# Side-chain choices in a nanobody against a 3'-5' exonuclease domain-containing protein

The target is a 3'-5' exonuclease domain-containing protein from Alphaproteobacteria.

Target sequence: MRFYKNDLPSELLTDEVLSKPVAIDTETTGLSHVHHRLCLVQLCWGDGVCHLVQIDRKLQPAPNLIKLLRQDSDKLFHFARFDVARLYQTFGVLPLGFIYCTKIASRIARTSTDRHSLGELTRSLLGIDISKAEQSSYWGAEVLTDSQKSYAAADVLYLHQIRDKLNQMMEREGLYDLFKVTCDFIRGRVLLDAAGYQIDIFAHHIPRSFG

Starting nanobody (VHH): EVQLLESGGGLVQPGGSLRLSCAASGFTILIDFMSWVRQAPGKGPEWVSGILAIINKTYYADSVQGRFTISRDNSKNTLYLQMNSLRAEDTAVYYCARTSLYPGGSPDLDAYIESRGQGTLVTVSS

Modelled complex:
Amino acid sequence: MRFYKNDLPSELLTDEVLSKPVAIDTETTGLSHVHHRLCLVQLCWGDGVCHLVQIDRKLQPAPNLIKLLRQDSDKLFHFARFDVARLYQTFGVLPLGFIYCTKIASRIARTSTDRHSLGELTRSLLGIDISKAEQSSYWGAEVLTDSQKSYAAADVLYLHQIRDKLNQMMEREGLYDLFKVTCDFIRGRVLLDAAGYQIDIFAHHIPRSFG
Amino acid sequence: EVQLLESGGGLVQPGGSLRLSCAASGFTILIDFMSWVRQAPGKGPEWVSGILAIINKTYYADSVQGRFTISRDNSKNTLYLQMNSLRAEDTAVYYCARTSLYPGGSPDLDAYIESRGQGTLVTVSS
């Protein structure tokens, strides 16, 4: 596990690294997109090494992280809507490349269950248990605890393997193209979130507060 | 392949107005954070204004708040800066730039600039 403040080191971003799918997760001070800030960005290239970038309360430049986000390589998330929205809110950058959401993949591939959490996927698909102990902890602290860092690292360690399992399931059932089209809407949903449209915009009834 | 071409600079009297344009190609200005940056002779670059066009959110440096207006025309992929109540201290080369979000007062503006154009000179002089 590697820990950095505000940005990735430039020496990490070789041409090889920039071309590979990267697993990404975020931590915030809370769930409200209006009042809560980005505190941590976790990254992993599927090699067992997690990179943790702590984001200062006063936003600093992050040219290396932004360079990574603008690559055409796949970006892997569990529940991409949340994390992509936080990256956009914080940096003004909408990640390029294919946004792969393991939660959407699970919902398409695994219709026999309503359990699609990262913990459930890691257990069901890989036989690995991950802790939930720090899920609701305060991520805005100036110094993160070792327990918080270990929890945050676990959220990206297994996404490549989870993706591979879910891809096999979807390909066997001919569902990958449906999944891909579904993931293409993530950017649109994030832009709606950023513009303040919190409702399901496809719902029959739309609240009049859209003024 | 990203290209930014500024135009509309010139000589103007104090208190006057000027409108700058920036034609963008190789990407769309609709989604990305776009900025105006200026550099006065012999000084370092200064961030002026920014926009996230798709959500209609604009940002201004304190030095220009209330006098300058950033806008765009998405059909022409063109960014604008309307400059009113110009002062001698506004004299600079103005650049259109694709940047990340820039929190005002940050010391390292160059680290936020991903690409910029050649610039257009604005001179405010009697």
């Amino acid at each position: 596990m590697r820990f950095y403040k505000n940005d990735l080191p430039s020496e990490l971003l070789t041409d090889e690294v920039l071309s590979k799918p990267v697993a990404i997760d975020t931590e915030t001070t809370g769930l409200s997109h209006v009042h809560h800030r980005l505190c941590l960005v976790q990254l992993c290239w599927g090699d067992g090494v997690c990179h943790l970038v702590q984001i200062d309360r006063k936003l600093q430049p992050a040219p290396n992280l932004i360079k990574l986000l603008r690559q055409d390589s796949d970006k892997l998330f569990h529940f991409a809507r949340f994390d992509v929205a936080r990256l956009y809110q914080t940096f003004g950058v909408l990640p390029l490349g294919f946004i792969y959401c393991t939660k959407i993949a699970s919902r398409i591939a695994r219709t026999s269950t309503d359990r699609h959490s990262l913990g459930e996927l890691t257990r069901s698909l890989l036989g690995i248990d991950i802790s939930k102990a720090e899920q609701s902890s305060y991520w805005g602290a100036e110094v993160l605890t070792d327990s918080q860092k270990s929890y945050a690292a676990a959220d990206v360690l297994y996404l490549h393997q989870i993706r591979d399992k879910l891809n096999q399931m979807m390909e066997r059932e001919g569902l990958y193209d449906l999944f891909k089209v579904t993931c293409d809407f993530i950017r649109g949903r994030v832009l709606l979130d950023a513009a303040g449209y919190q409702i399901d915009i496809f719902a029959h009834h739309i609240p009049r507060s859209f003024g | 392949e990203v290209q930014l071409l500024e135009s509309g600079g010139g000589l103007v009297q104090p208190g006057g107005s000027l409108r700058l344009s920036c034609a963008a190609s190789g990407f769309t200005i609709l989604i990305d954070f776009m900025s105006w940056v200026r550099q006065a002779p012999g000084k370092g670059p200064e961030w002026v204004s920014g926009i996230l066009a798709i959500i209609n959110k604009t940002y201004y440096a304190d030095s220009v708040q209330g006098r300058f207006t950033i806008s765009r025309d998405n059909s022409k992929n063109t960014l604008y800066l309307q400059m009113n109540s110009l002062r001698a201290e506004d004299t600079a080369v103005y650049y259109c730039a694709r940047t990340s979000l820039y929190p005002g007062g940050s010391p390292d503006l160059d680290a936020y600039i991903e690409s910029r154009g050649q610039g257009t000179l604005v001179t405010v002089s009697s």

The site on the target includes a loop from Leu59 to Ala62, a helix bearing Pro63, Ile66 and Arg70, the stretch from Tyr88 to Leu94, and a helical patch of Leu191, Ala194 and Ala195. The nanobody approaches it with its binding loops, CDR1, CDR2 and CDR3. Residues are numbered sequentially along each chain, not by an antibody scheme.

All structures and outcomes here come from computation, and none from experiment.

## Trial 1: Leu101Tyr

Leu101Tyr, in CDR3, is predicted to be harmless but no improvement, so it is not kept. Leucine rests against target Thr90, Phe91 and Gly92, whereas tyrosine meets target Leu59 and Phe91, and binder Pro103 picks up target Pro61. The backbone hydrogen bond to Phe91 survives, which may explain the tolerance.

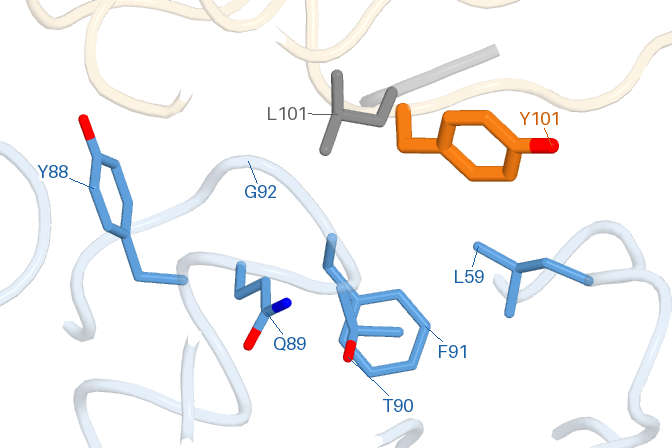
Leu101Tyr, with the old side chain gray, the new one orange, and target Leu59 and Tyr88 to Gly92 blue. The close-ups each come from a single predicted structure, whose polar contacts are dashed; only those that persist from model to model count as bonds in the text.

## Trial 2: Arg98Glu

Arg98Glu, in CDR3, is a predicted loss. The binder's arginine lies against target Arg70, positive beside positive, so an acid looks attractive. Yet the variant has no reliable pose, and the contacts do not explain why.

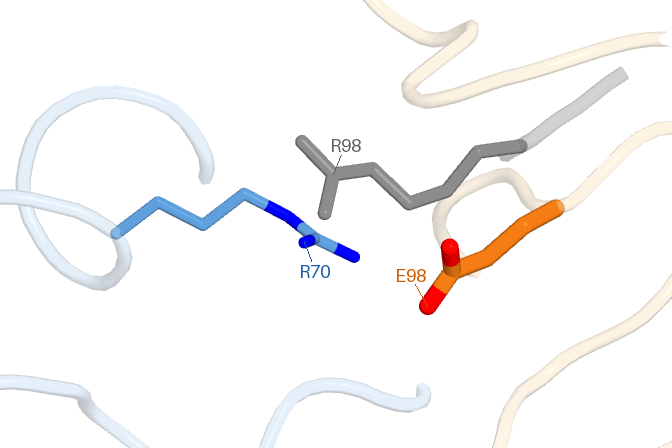
Arg98Glu beside target Arg70.

## Trial 3: Tyr112Asn

With Tyr112Asn, the nanobody is far less likely to bind, by the model. This CDR3 tyrosine hydrogen-bonds to the backbone of target Leu59 and lies along Gln60 and Pro61. The variant's placement is uncertain, but asparagine is probably too small to cover that loop.

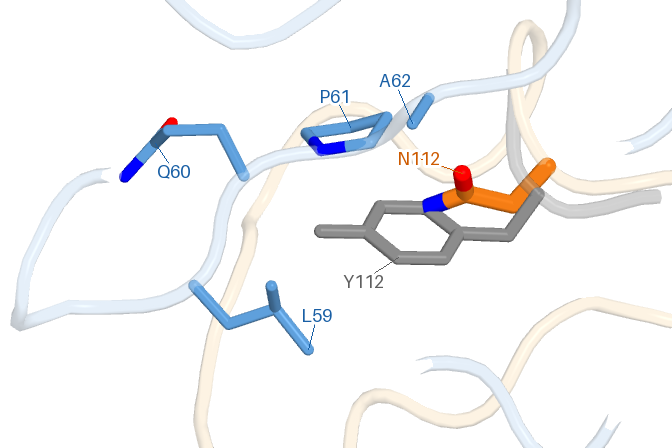
Tyr112Asn with target Leu59, Gln60, Pro61 and Ala62.

## Trial 4: Tyr112Asp

Tyr112Asp is predicted to be harmful, and no dependable pose emerges. Aspartate, like asparagine, is short and polar, so both results suggest that the target loop favors the reach and broad face of the ring.

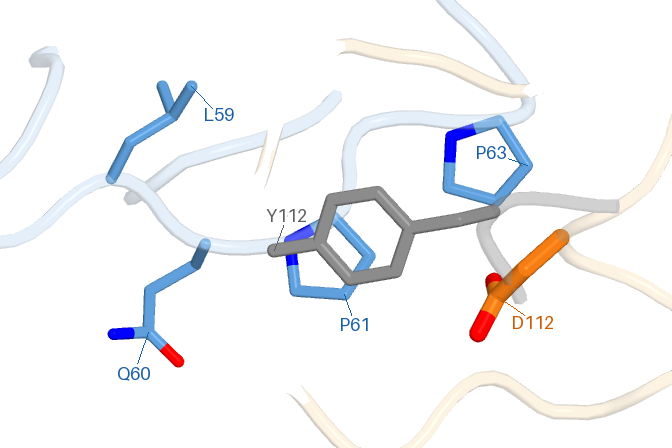
Tyr112Asp with target Leu59, Gln60, Pro61 and Pro63.

## Trial 5: Phe33His and Ile55Asp

Phe33His in CDR1 and Ile55Asp in CDR2 together bring a large predicted loss. Phe33 only grazes target Gly92, while Ile55 sits on target Ala194 and Ala195. A charge would plausibly be costly against those methyl groups, but the new pose is unresolved and neither edit is tested alone.

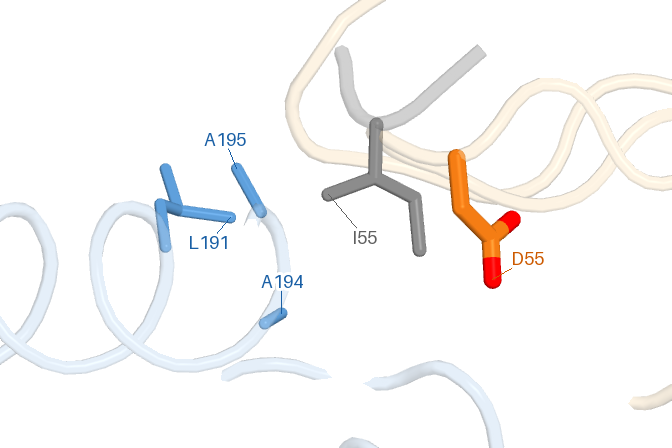
Ile55Asp near target Leu191, Ala194 and Ala195.

## Trial 6: Pro103Phe

Pro103Phe, in CDR3, makes binding less likely, by the model. The proline has no steady partner on the target, and the variant cannot be placed with confidence. Contacts offer no explanation, though the bulky ring may fit poorly.

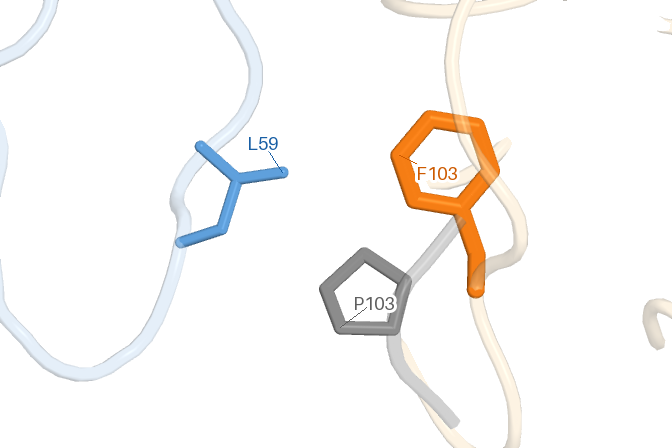
Pro103Phe near target Leu59, with the variant laid onto the earlier design's pose.

## Trial 7: Pro103Val

Pro103Val is predicted to be neutral and is not carried forward. Valine reaches target Leu59 and Gln60, and binder Ser106 meets target Pro61. Added contacts do not necessarily make a better design.

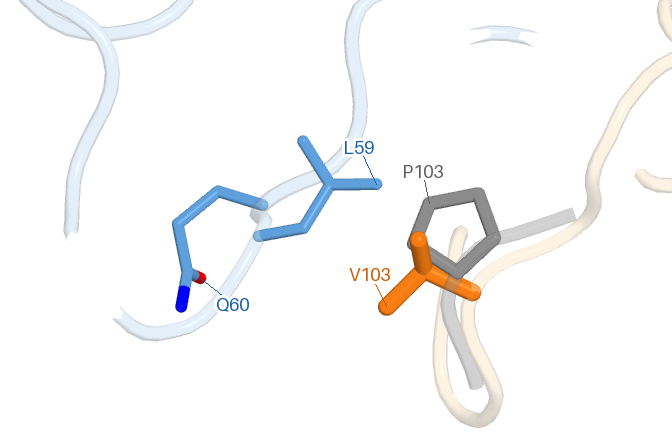
Pro103Val with target Leu59 and Gln60, the old binder laid onto the new pose.

## Trial 8: Ile31Met and Glu114Trp

The pair Ile31Met and Glu114Trp is predicted to be very harmful. Ile31, in CDR1, hydrogen-bonds through its backbone to target Tyr88 and touches target Leu94. Glu114, in CDR3, forms a salt bridge with target Arg70. Without a trustworthy pose for the variant, either edit or both could be responsible.

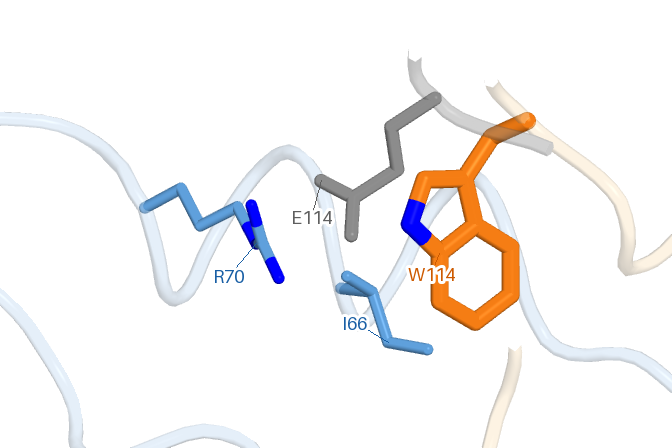
Glu114Trp beside target Ile66 and Arg70.

## Trial 9: Arg98His

Arg98His is a predicted loss, and the starting sequence remains the best design so far. Histidine should ease the repulsion from target Arg70, but like glutamate it leaves the pose in doubt. Perhaps arginine's long side chain supplies packing or loop support that outweighs its charge.

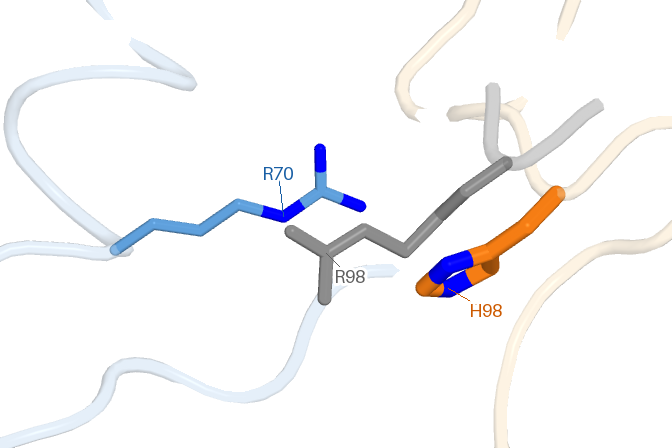
Arg98His beside target Arg70.

## Trial 10: Glu114Phe

Glu114Phe is a large predicted gain and gives the best design so far. The salt bridge goes, but the ring stays against target Arg70 and also reaches Ile66 and Val93. Binder Phe33 now settles on target Gly92, and binder Pro103 on target Gln60 and Pro61. Despite its charge, Arg70 has a hydrocarbon stem, which seems to join Ile66 and Val93 in a patch better suited to a nonpolar ring than to an acid.

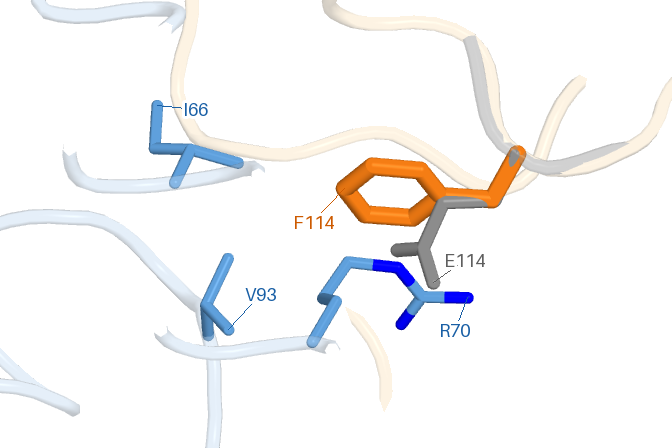
Glu114Phe with target Ile66, Arg70 and Val93, the old binder laid onto the new pose.

## Trial 11: Leu52Trp

Leu52Trp, in CDR2, leaves the Phe114 design about as likely to bind, by the model, and is not kept. Leucine leans on target Tyr88, while tryptophan also hydrogen-bonds to it and extends to Gln89 and Gly92. Losses elsewhere may cancel this, as binder Phe33 leaves target Gly92 and binder Ile54 leaves target Ala194.

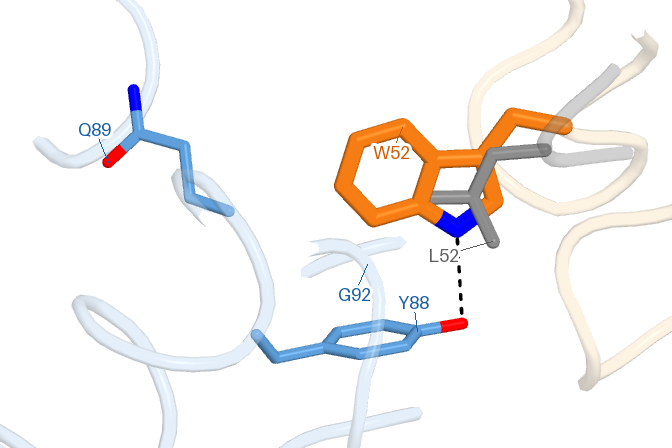
Leu52Trp with target Tyr88, Gln89 and Gly92.

## Trial 12: Pro103Leu

Pro103Leu is predicted to be harmful. Proline now spans target Leu59, Gln60 and Pro61, and leucine gives up Pro61. With valine tolerated and phenylalanine disfavored earlier, the position appears to prefer a compact residue.

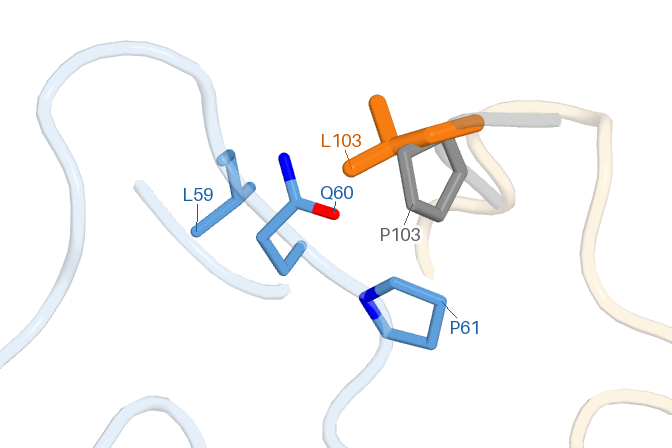
Pro103Leu with target Leu59, Gln60 and Pro61.

## Trial 13: Ser100Leu

Ser100Leu makes the nanobody far less likely to bind, by the model. The small CDR3 serine sits against target Ile66. No convincing pose is found with leucine, which may simply lack room there.

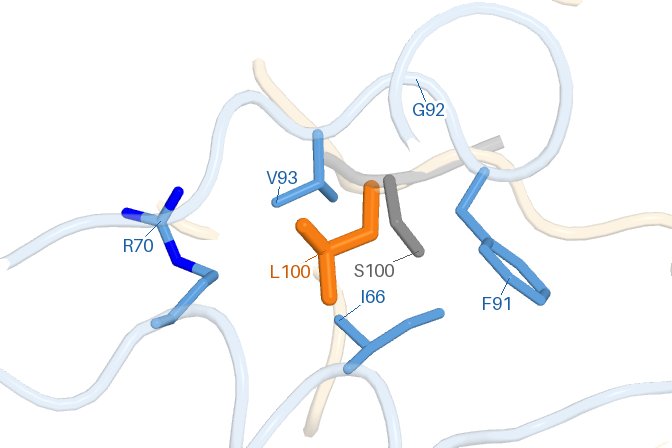
Ser100Leu among target Ile66, Arg70, Phe91, Gly92 and Val93.

## Trial 14: Phe33Tyr and Ala111Trp

Combining Phe33Tyr with Ala111Trp gives a large predicted loss. Phe33 rests on target Gly92, and Ala111, in CDR3, just brushes target Pro63. Both edits add bulk, so crowding is plausible, but the pose is uncertain and their effects cannot be separated.

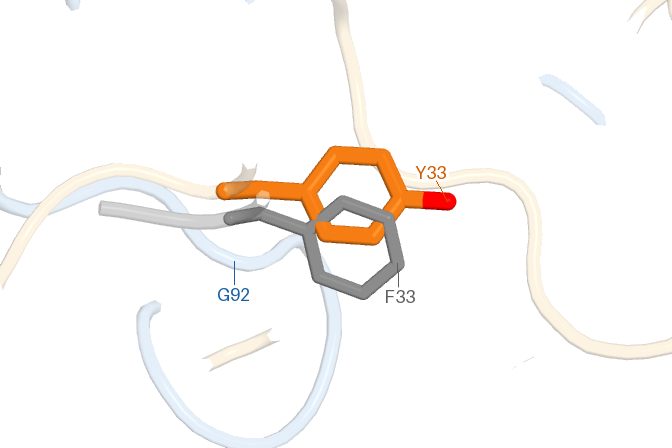
Phe33Tyr beside target Gly92.

## Trial 15: Ser100Ala

Ser100Ala is predicted to be very helpful, and it joins Phe114 in the best design so far. Alanine touches target Ile66 as serine does, and binder Tyr112 loses contact with target Pro61, so the contacts alone do not explain the gain. A tight, nonpolar space would fit both edits here: leucine would overfill it, and serine would bury a hydroxyl in it.

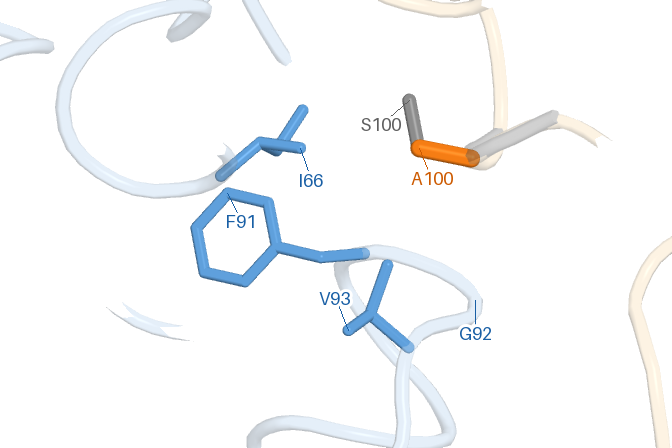
Ser100Ala among target Ile66, Phe91, Gly92 and Val93.

## Trial 16: Leu52Trp and Phe114Trp

Leu52Trp with Phe114Trp is a predicted loss. Trp52 repeats the exchange of contacts seen in trial 11, while Trp114 keeps target Arg70 and Val93 but loses Ile66. Since Leu52Trp alone is neutral, Trp114 is the likelier cause, although that comparison predates Ala100.

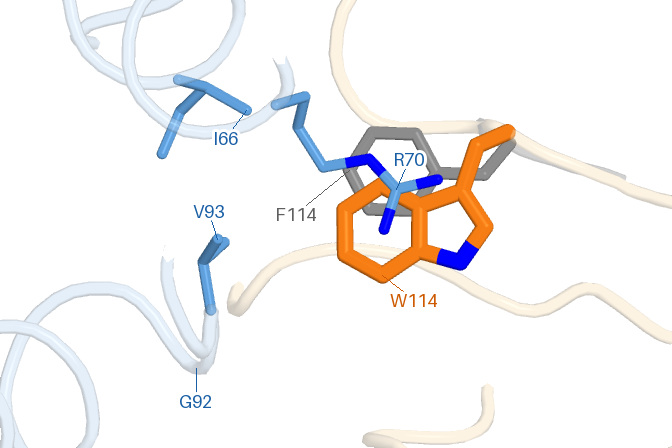
Phe114Trp with target Ile66, Arg70, Gly92 and Val93.

## Trial 17: Phe33Ala and Thr58Ile

With Phe33Ala and Thr58Ile, the nanobody is more likely to bind, by the model, and both edits are kept. Ala33 only skims target Gly92, where the ring made firmer contact, and binder position 58, in CDR2, has no steady contact before or after. Elsewhere, binder Leu101, Ala111 and Tyr112 gain packing against target Gly92, Pro63 and Ala62, respectively. The benefit may come indirectly, through how CDR3 sits, and neither edit can be credited alone.

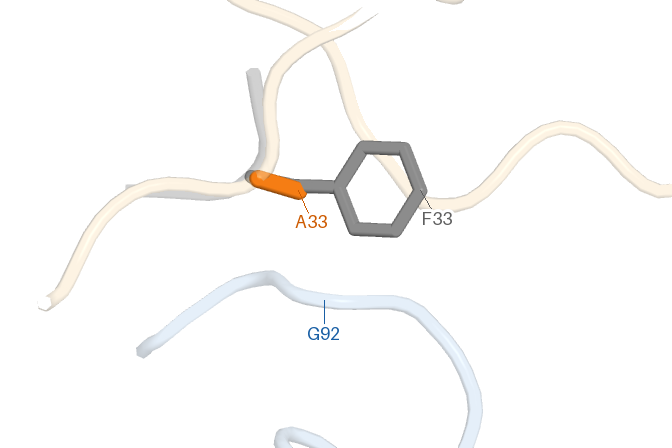
Phe33Ala beside target Gly92.

## Trial 18: Tyr112Glu and Phe114Leu

Tyr112Glu with Phe114Leu is predicted to be very harmful. Tyr112 covers target Pro61, Ala62, Pro63 and Ile66 and hydrogen-bonds to the Ala62 backbone. Glutamate keeps only Pro63, adding a hydrogen bond from its own backbone to target Arg70. Leu114 retains Arg70 but loses target Ile66 and Val93.

The wider interface shifts too: binder Ile55 and Lys57 reach target Gln89, while binder Ile54 and Asp108 leave target Leu191 and Pro63, respectively. Lost aromatic packing is a likely cause, though each edit's share is unknown.

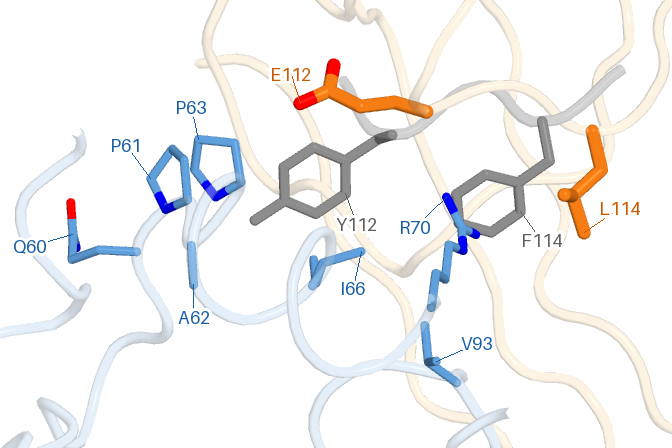
Tyr112Glu and Phe114Leu with target Gln60 to Pro63, Ile66, Arg70 and Val93.

## The best design overall

The design from trial 17 ranks highest. It carries Phe33Ala, Thr58Ile, Ser100Ala and Glu114Phe, and by the model it is far more likely to bind than the start.

Final sequence: EVQLLESGGGLVQPGGSLRLSCAASGFTILIDAMSWVRQAPGKGPEWVSGILAIINKIYYADSVQGRFTISRDNSKNTLYLQMNSLRAEDTAVYYCARTALYPGGSPDLDAYIFSRGQGTLVTVSS

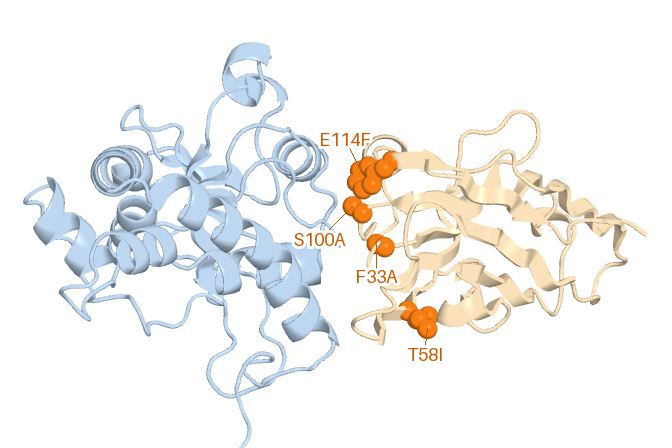
The whole final complex, with the target pale blue, the binder pale orange and the side chains that differ from the start as orange spheres.

## What this target wants from a binder

The predictions favor a largely nonpolar interface led by CDR3. They favor phenylalanine at binder position 114, against target Ile66, Arg70 and Val93, and tyrosine at 112, across target Pro61 to Pro63 and Ile66. Binder position 100 does best with a tiny nonpolar side chain, and 103 with a compact one such as proline. Position 101 accepts leucine or tyrosine, both preserving the backbone hydrogen bond to target Phe91.

In the other loops of the modelled complex, binder Ile31, Leu52, Ile54 and Ile55 provide nonpolar cover for target Tyr88, Leu191, Ala194 and Ala195. Binder Ala33 and Ile58 are favored as a pair.

The predictions argue against bulk at binder positions 100 and 103, short polar residues at 112, and replacing Arg98 with glutamate or histidine merely to relieve a like charge. Tryptophan or leucine at 114, an acid at 55 and added bulk at 33 or 111 also look unfavorable, though that evidence comes only from paired edits.